The target is a bacterial dTDP-4-dehydrorhamnose 3,5-epimerase.

Target sequence: MNKEETFIKDLVVLTPDVFEDSRGYFFEGYNKNKFSALGIAIDFVQDNQSFSQKGTLRGLHYQNPPYAQTKLVRVLQGEIMDVAVDLRKDSPTYGQHFGIKLTAENKKQLLVPQGFAHGFSVLSDTAVVMYKCDQFYNKASEGGIRFDDPTLQIDWGMDLKDAIVSDKDLILPGIADCNSEF

Starting nanobody, numbered sequentially along the chain: QLQLVETGGGLVKPGGSLRLSCVVSGFNIEESAMAWVRQAPGKELEWVSTIIVSSGSTYYEDSVRGRFTISTDNAKNTLYLQMSSLKPEDTAVYYCARGVLRLHARDRGPGPWGQGTQVTVSS

In silico complex, binder last:
């Protein structure tokens, strides 16, 4: 398991050690001891999985304290643009974002700490996305940022007129007006 | 009761202009994304434009970009489509809808739909 730092503190890219032979491949997507050795002491409590069509755009979502979520995101099938926005008010990178292609082929994972808004867009014909999180869903604590915030200017890897976005995500506020408490 | 009432259609020559209106009751458009869609005779529903009313973000189908302008009057709970440089290909019944950025070919879209307003572009 290899850890790569991004320019945003605590937001890291993880690449597993992949073992291949003539039958296919094997790797550990999550191993508590190996993550702890990398300094990642997260107690994950729930796995979420989604299947989505090309152009699906989900996000940007967070939960406020005390229900804040760390997410370990990976792709089981297909390709996504995975995006995290730093909402930690004391952070030198507050209001900045990071995007990365996560694919079934590259096997990369993004560890999104508590204090970030998270979303993704589907670039392949279909995608299966899985993430582990360290806190259960709590409706009263949820919040979000609109995907097309003009201040953020997130590159989702697609033309936004072609995005498939839920009604709930369409009306999320901009970063200046969101209810984050980080 | 949710209601959407489209008006402002008519017969216009190529190159002409029309302004469509959609008066909405039963919900506040400021809390929604609002869209115009159209259906030409014998054709499937085609997405035209969307506005995310709270943010003012607008999106357009490529064939209408630069010719059509979507807007709102939030005090009147009303959606508009200003159409200019009209072409015969723009002939259709135009509907307003609460909804998504883009309709899928098989999606009926969310209800409700209004009666629509006919736009005919002909010499």
């Amino acid at each position: 398991m290899n850890k790569e730092e991004t320019f945003i503190k605590d937001l890291v890219v993880l690449t597993p050690d992949v073992f291949e032979d003539s039958r296919g491949y094997f790797f550990e997507g999550y191993n508590k001891n190996k993550f702890s050795a990398l300094g990642i002491a997260i107690d994950f409590v729930q796995d979420n999985q989604s299947f989505s069509q090309k152009g699906t755009l989900r996000g940007l979502h967070y939960q406020n304290p005390p229900y804040a979520q760390t997410k370990l995101v990976r792709v089981l099938q297909g390709e996504i643009m995975d995006v995290a926005v730093d909402l930690r008010k004391d952070s030198p990178t507050y209001g900045q974002h990071f995007g990365i292609k996560l694919t079934a082929e590259n096997k990369k994972q993004l560890l999104v700490p508590q204090g970030f808004a998270h979303g993704f867009s589907v670039l392949s014909d279909t995608a299966v996305v899985m993430y582990k999180c360290d806190q259960f869903y709590n409706k009263a604590s949820e919040g979000g940022i609109r995907f097309d915030d003009p201040t953020l200017q997130i590159d989702w890897g697609m033309d936004l007129k072609d995005a498939i976005v839920s009604d709930k995500d369409l009306i999320l506020p901009g970063i200046a007006d969101c209810n984050s408490e980080f | 009761q949710l209601q959407l009432v489209e008006t402002g259609g008519g017969l216009v020559k190529p190159g002409g202009s029309l302004r469509l209106s959609c008066v909405v009751s039963g919900f506040n458009i400021e809390e929604s994304a609002m869209a115009w869609v159209r259906q030409a005779p014998g054709k499937e529903l085609e997405w035209v434009s969307t506005i995310i009313v709270s943010s003012g973000s607008t999106y357009y189908e490529d064939s209408v970009r630069g010719r059509f302008t979507i807007s709102t009057d939030n005090a009147k709970n009303t959606l508009y489509l200003q159409m200019s440089s009209l072409k015969p290909e723009d002939t259709a019944v135009y509907y307003c809808a609460r909804g998504v950025l883009r309709l899928h070919a098989r999606d009926r879209g969310p209800g409700p739909w209004g009666q629509g307003t006919q736009v005919t572009v002909s010499s």

All structures and binding effects described here were computed, not measured.

## Step 1: Ile52Glu and Leu101Phe

The predicted binding call for Ile52Glu in CDR2 with Leu101Phe in CDR3 was a large loss, leaving the starting design as the incumbent. Both original side chains lay against target Phe147 and Leu170, and the variant could not be placed reliably. A charge probably suited this greasy patch poorly, though the bulkier ring may also have interfered.

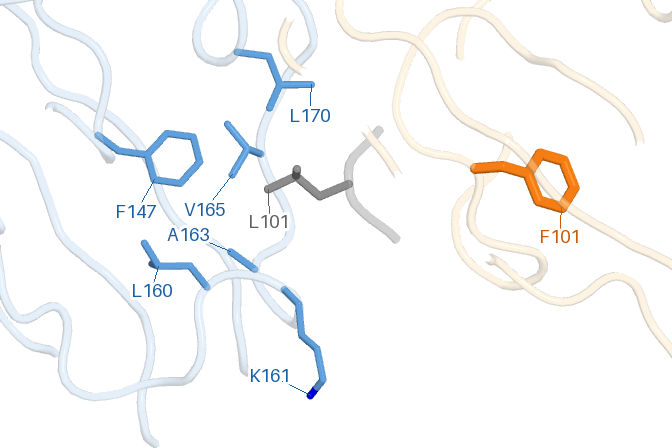
Leu101Phe overlaid on the earlier pose near Phe147 and Leu170, with the old side chain gray, the new one orange and target residues blue. The close-ups each come from a single predicted structure, whose polar contacts are dashed; the description keeps to bonds found in a majority of the models.

## Step 2: Ser57Gly and Arg102Asp

Carrying Ser57Gly in CDR2 and Arg102Asp in CDR3, the modelled complex appeared far less stable than the incumbent. Ser57 had hydrogen-bonded to target Asp148, while Arg102 formed a salt bridge with target Asp162. No convincing arrangement emerged, plausibly because one acid lost its partner and the other would face a like charge.

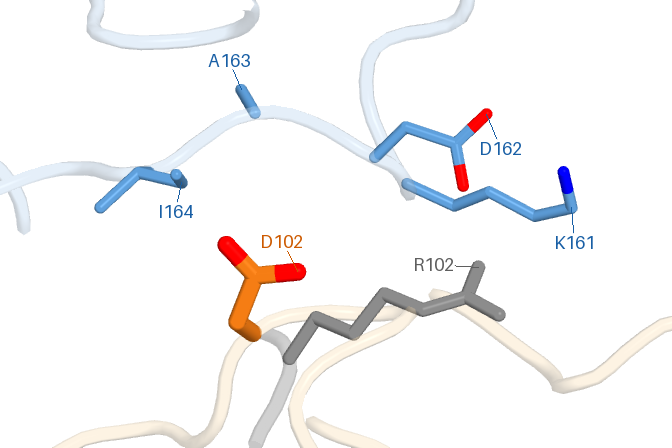
Arg102Asp overlaid on the earlier pose, near target Lys161 and Asp162.

## Step 3: Ser55Thr and His104Thr

For Ser55Thr in CDR2 with His104Thr in CDR3, the computed verdict was a severely impaired binder. Ser55 had touched and hydrogen-bonded to target Arg146, whereas His104 had no consistent partner. Threonine keeps a hydroxyl, so the old contacts did not readily explain why the variant's position became uncertain.

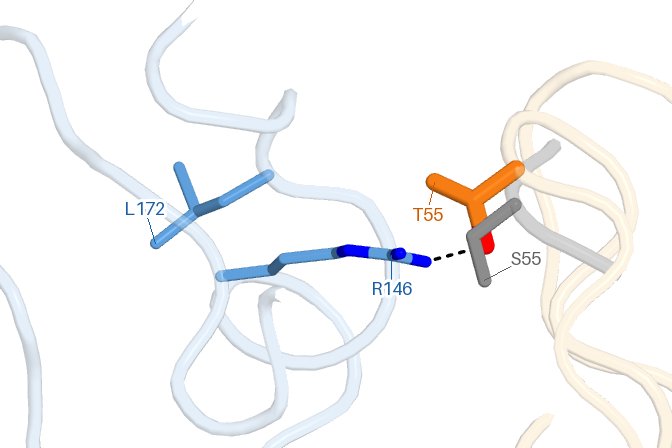
Ser55Thr beside target Arg146 and Leu172.

## Step 4: Ser55Gly and Ser57Arg

Predicted affinity decreased with Ser55Gly and Ser57Arg. Together they removed the CDR2 hydroxyls that bonded to target Arg146 and Asp148. Arginine can pair with aspartate, but may have been too long here, and no dependable binding geometry was found.

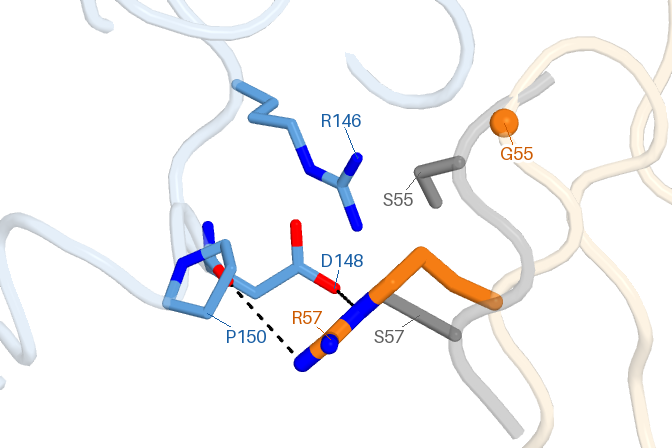
Ser55Gly and Ser57Arg near target Arg146 and Asp148.

## Step 5: Glu31Gly and Ser55Glu

Once Glu31Gly in CDR1 and Ser55Glu were in the sequence, expected affinity was much lower. Glu31 had only grazed target Ile171, and the variant found no clear position. Although glutamate at 55 might complement target Arg146, it could also be repelled by the target's nearby Asp148.

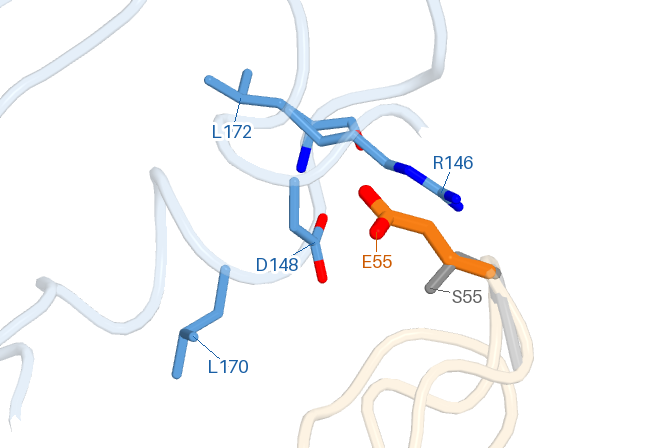
Ser55Glu overlaid on the earlier pose, near target Arg146 and Asp148.

## Step 6: Ser54Lys and Ser55Asp

The CDR2 variant with Ser54Lys and Ser55Asp was predicted to bind far worse. The serines had brushed target Ile171 and bonded to target Arg146, respectively, and their replacements gave no trustworthy pose. Every Ser55 substitution had now fared badly, suggesting a preference for serine, though each came with another change.

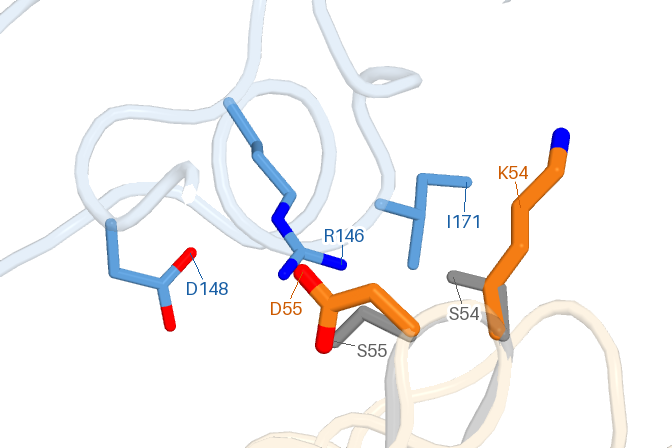
Ser54Lys and Ser55Asp overlaid on the earlier pose, near target Arg146, Asp148 and Ile171.

## Step 7: Leu103Gly and His104Gln

The computed call for Leu103Gly and His104Gln in CDR3 was a large gain, making this the incumbent. Neither old residue had engaged the target steadily. Now Gly103 skimmed target residues 161 to 164, while Gln104 rested against target Ile164 and hydrogen-bonded to the backbone of Val165.

Elsewhere, binder Arg102 gained a backbone-to-backbone hydrogen bond with target Lys161, and binder Arg108 a salt bridge with target Asp167. Less favorably, binder Leu101 left target Phe147, and binder Arg65 approached the like-charged Lys161. Glycine's flexibility may have let the loop settle closer, but the credit belonged to the pair.

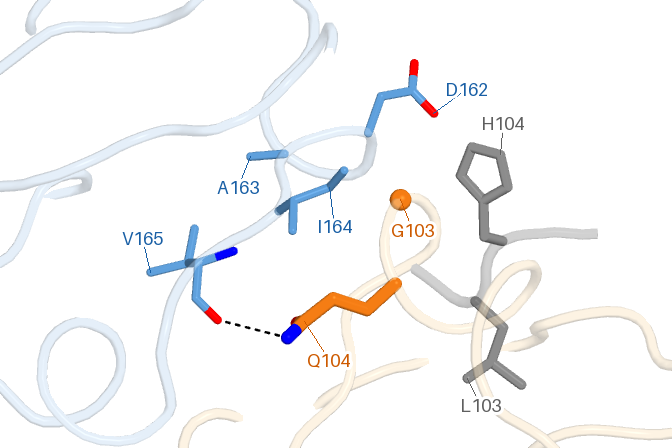
Leu103Gly and His104Gln along target Asp162 to Val165, with the old binder overlaid on the new pose.

## Step 8: Gln104Ile

With Gln104Ile, the modelled complex looked less stable than the incumbent. Isoleucine lost glutamine's contact with target Ile164 and only brushed Ala163 and Val165. Its hydrocarbon side chain could not hydrogen-bond to the Val165 backbone, which probably contributed.

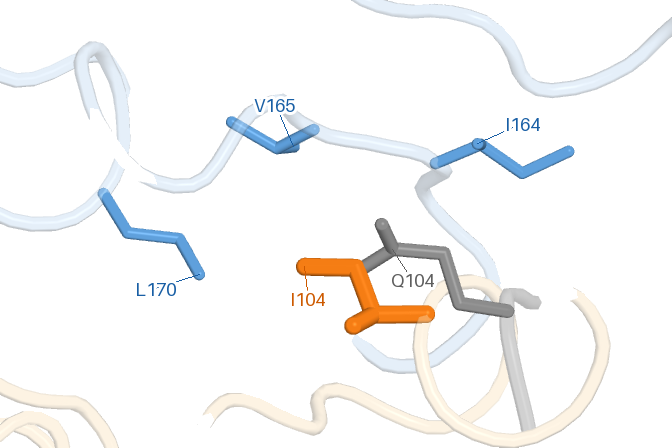
Gln104Ile near target Ile164 and Val165.

## Step 9: Asp107Phe

For Asp107Phe in CDR3, the predicted verdict was an improved binder, and the change was kept. Aspartate had hardly reached target Gln53 and Ile164, whereas phenylalanine settled against Ile164. A nonpolar ring likely covered that hydrophobic side chain better than a small acid could.

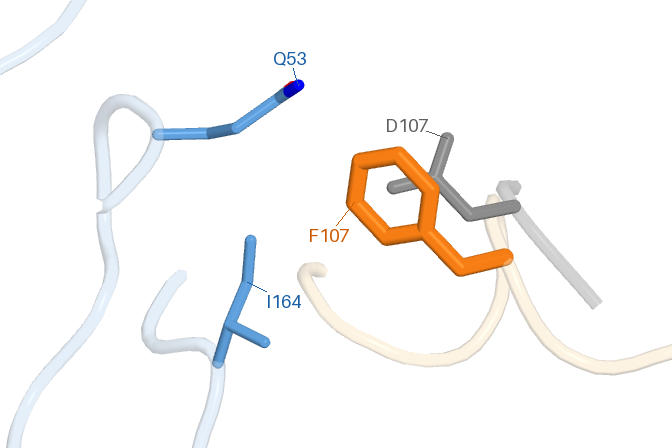
Asp107Phe beside target Gln53 and Ile164.

## Step 10: Gln104His

Computed affinity fell with Gln104His. In this incumbent, Gln104 touched target Ile164 but no longer bonded to the Val165 backbone. Histidine kept the former contact and restored the bond, so the contacts did not explain the loss.

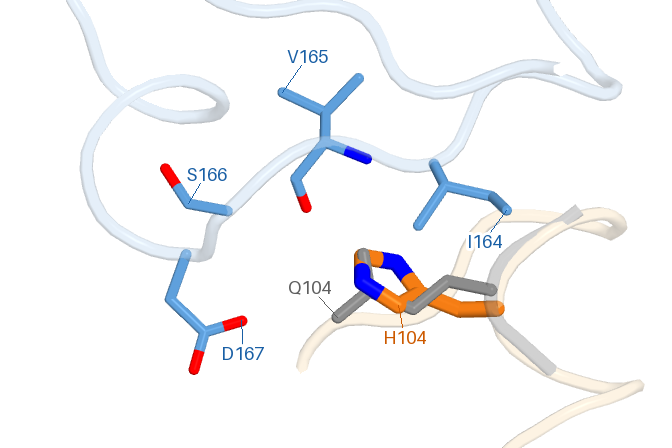
Gln104His near target Ile164 and Val165.

## Step 11: Ser32Leu and Gln104Met

With Ser32Leu in CDR1 and Gln104Met in place, expected affinity was lower. Binder position 32 remained at the fringe of target Ile171. Methionine extended glutamine's contact with target Ile164 to Val165, and binder Arg98 gained a salt bridge to target Asp167. Again, added contacts did not bring a better prediction.

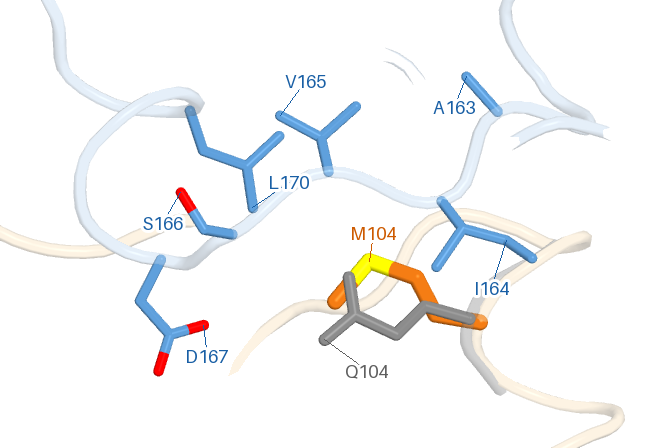
Gln104Met near target Ile164, Val165 and Asp167.

## Step 12: Tyr59Trp and Gln104Trp

The variant combining Tyr59Trp in CDR2 with Gln104Trp was predicted to bind much worse. Tyr59 had offered its hydroxyl to target Asp148 while leaning against Leu160 and Lys161, and Gln104 had met target Ile164. The variant had no reliable placement, perhaps because tryptophan lacks that hydroxyl and needs more room at both sites.

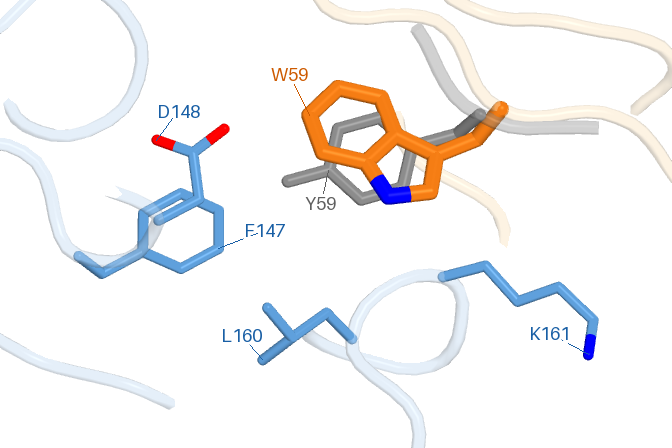
Tyr59Trp near target Asp148, Leu160 and Lys161.

## Step 13: Phe107Trp and Arg108Ala

The predicted call for Phe107Trp and Arg108Ala in CDR3 was a loss. Tryptophan retained the contact with target Ile164. Arg108 no longer had a steady partner in the incumbent, and alanine found none either, leaving the decline unexplained.

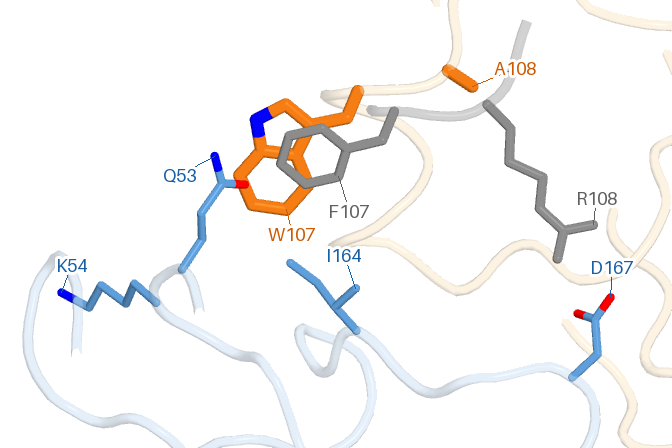
Phe107Trp and Arg108Ala near target Gln53, Ile164 and Asp167.

## Step 14: Gln104His and Ala105Leu

Carrying Gln104His and Ala105Leu in CDR3, the modelled complex appeared more stable, and this design became the incumbent. Where glutamine had touched only target Ile164, histidine also met Val165 and hydrogen-bonded to its backbone. Binder Arg106 gained a hydrogen bond to the backbone of target Lys54, while binder Leu101 lost contact with target Leu170.

Gln104His alone had lost against the same incumbent, so Ala105Leu made the difference. Yet neither alanine nor leucine there held a steady target contact, suggesting an indirect effect on loop shape.

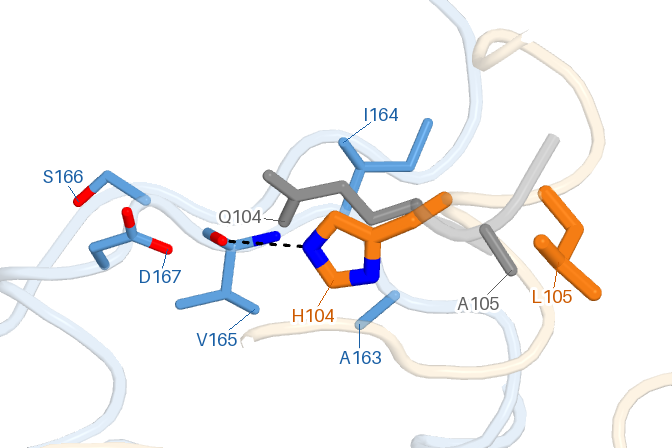
Gln104His and Ala105Leu along target Ala163 to Asp167.

## Step 15: Glu31Lys and Gly103Leu

For Glu31Lys with Gly103Leu, the computed verdict was a greatly weakened binder. Glu31 had merely grazed target Ile171, but Gly103 now shared a backbone hydrogen bond with target Lys161. The variant's pose was unresolved. Leucine may have obstructed that close approach, although the charge reversal could also have mattered.

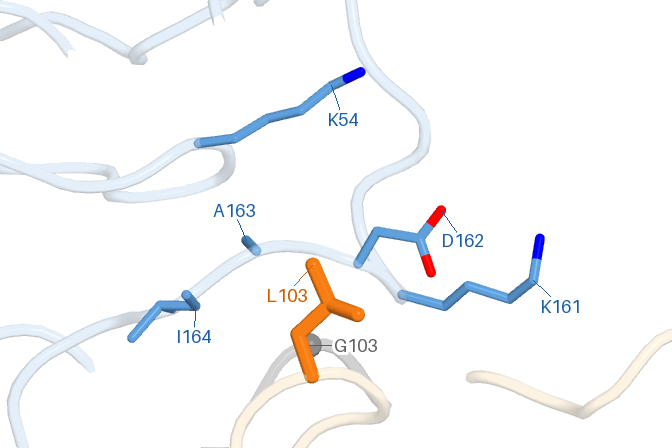
Gly103Leu near target Lys161 to Ile164.

## Step 16: Ser32His and Arg102Gln

Predicted affinity dropped sharply with Ser32His and Arg102Gln. Ser32 had scarcely met target Ile171. Arg102 had lain against target Lys161 despite their like charges, bonded to it backbone to backbone, and paired with target Asp162. Glutamine cannot form that salt bridge, a possible reason why no convincing complex emerged.

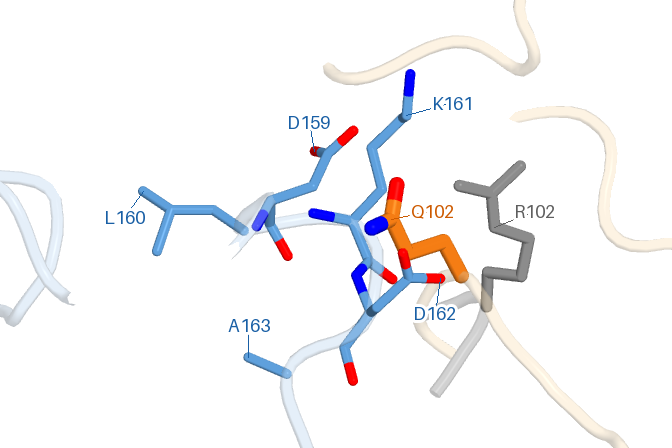
Arg102Gln overlaid on the earlier pose, near target Lys161 and Asp162.

## Step 17: Tyr59Leu and Gly99Leu

Once Tyr59Leu and the CDR3 change Gly99Leu were present, expected affinity was far lower, and the binding geometry was uncertain. Leucine removed the hydroxyl that reached target Asp148 and the ring beside Leu160 and Lys161. Gly99 had lightly touched target Asp167 and Leu170, where added bulk might have caused crowding.

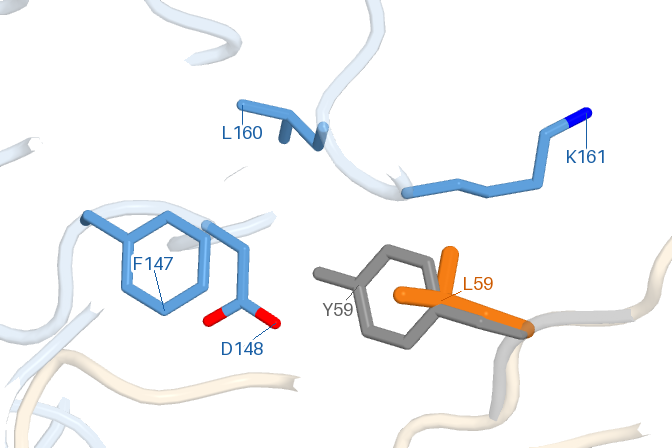
Tyr59Leu overlaid on the earlier pose, near target Asp148, Leu160 and Lys161.

## Step 18: His104Arg and Phe107Gly

The variant with His104Arg and Phe107Gly was predicted to bind worse. Arginine kept the hydrogen bond to the backbone of target Val165 and added a salt bridge to Asp167, but lost histidine's packing. Glycine gave up the ring's contacts with target Gln53 and Ile164, and binder Arg106 lost its bond to target Lys54. The new charge pair apparently could not compensate.

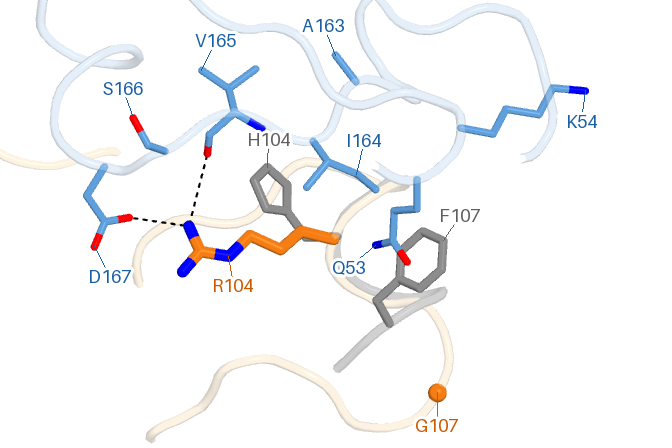
His104Arg and Phe107Gly near target Gln53, Ile164, Val165 and Asp167.

## What this target wants

The best design came from step 14. It carried Leu103Gly, Ala105Leu and Asp107Phe, with position 104 back at histidine, and was predicted to bind far better than the start.

Final sequence: QLQLVETGGGLVKPGGSLRLSCVVSGFNIEESAMAWVRQAPGKELEWVSTIIVSSGSTYYEDSVRGRFTISTDNAKNTLYLQMSSLKPEDTAVYYCARGVLRGHLRFRGPGPWGQGTQVTVSS

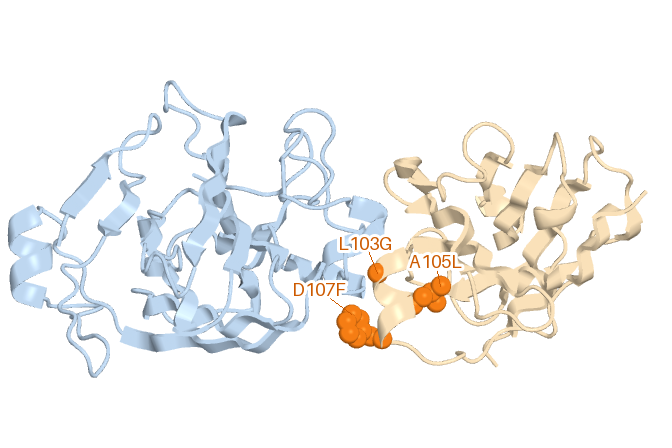
The final complex, with the target pale blue, the binder pale orange and side chains differing from the start as orange spheres.

The predictions favored a CDR3 lying closely along target Lys161 to Val165. Binder Arg102 supplied a positive charge for target Asp162, Gly103 offered its backbone to target Lys161, and Phe107 laid a ring against target Gln53 and Ile164. His104 combined packing with a hydrogen bond, but beat glutamine only when accompanied by Leu105.

In CDR2, they favored keeping hydrophobic Ile52 against target Phe147 and Leu170, small Ser55 beside target Arg146, and the Ser57 and Tyr59 hydroxyls at target Asp148. They argued against acids at binder positions 52, 55 and 102, bulk at 99 and 103, and removal of Arg102's charge, although these warnings and the CDR2 preferences all rested on paired changes.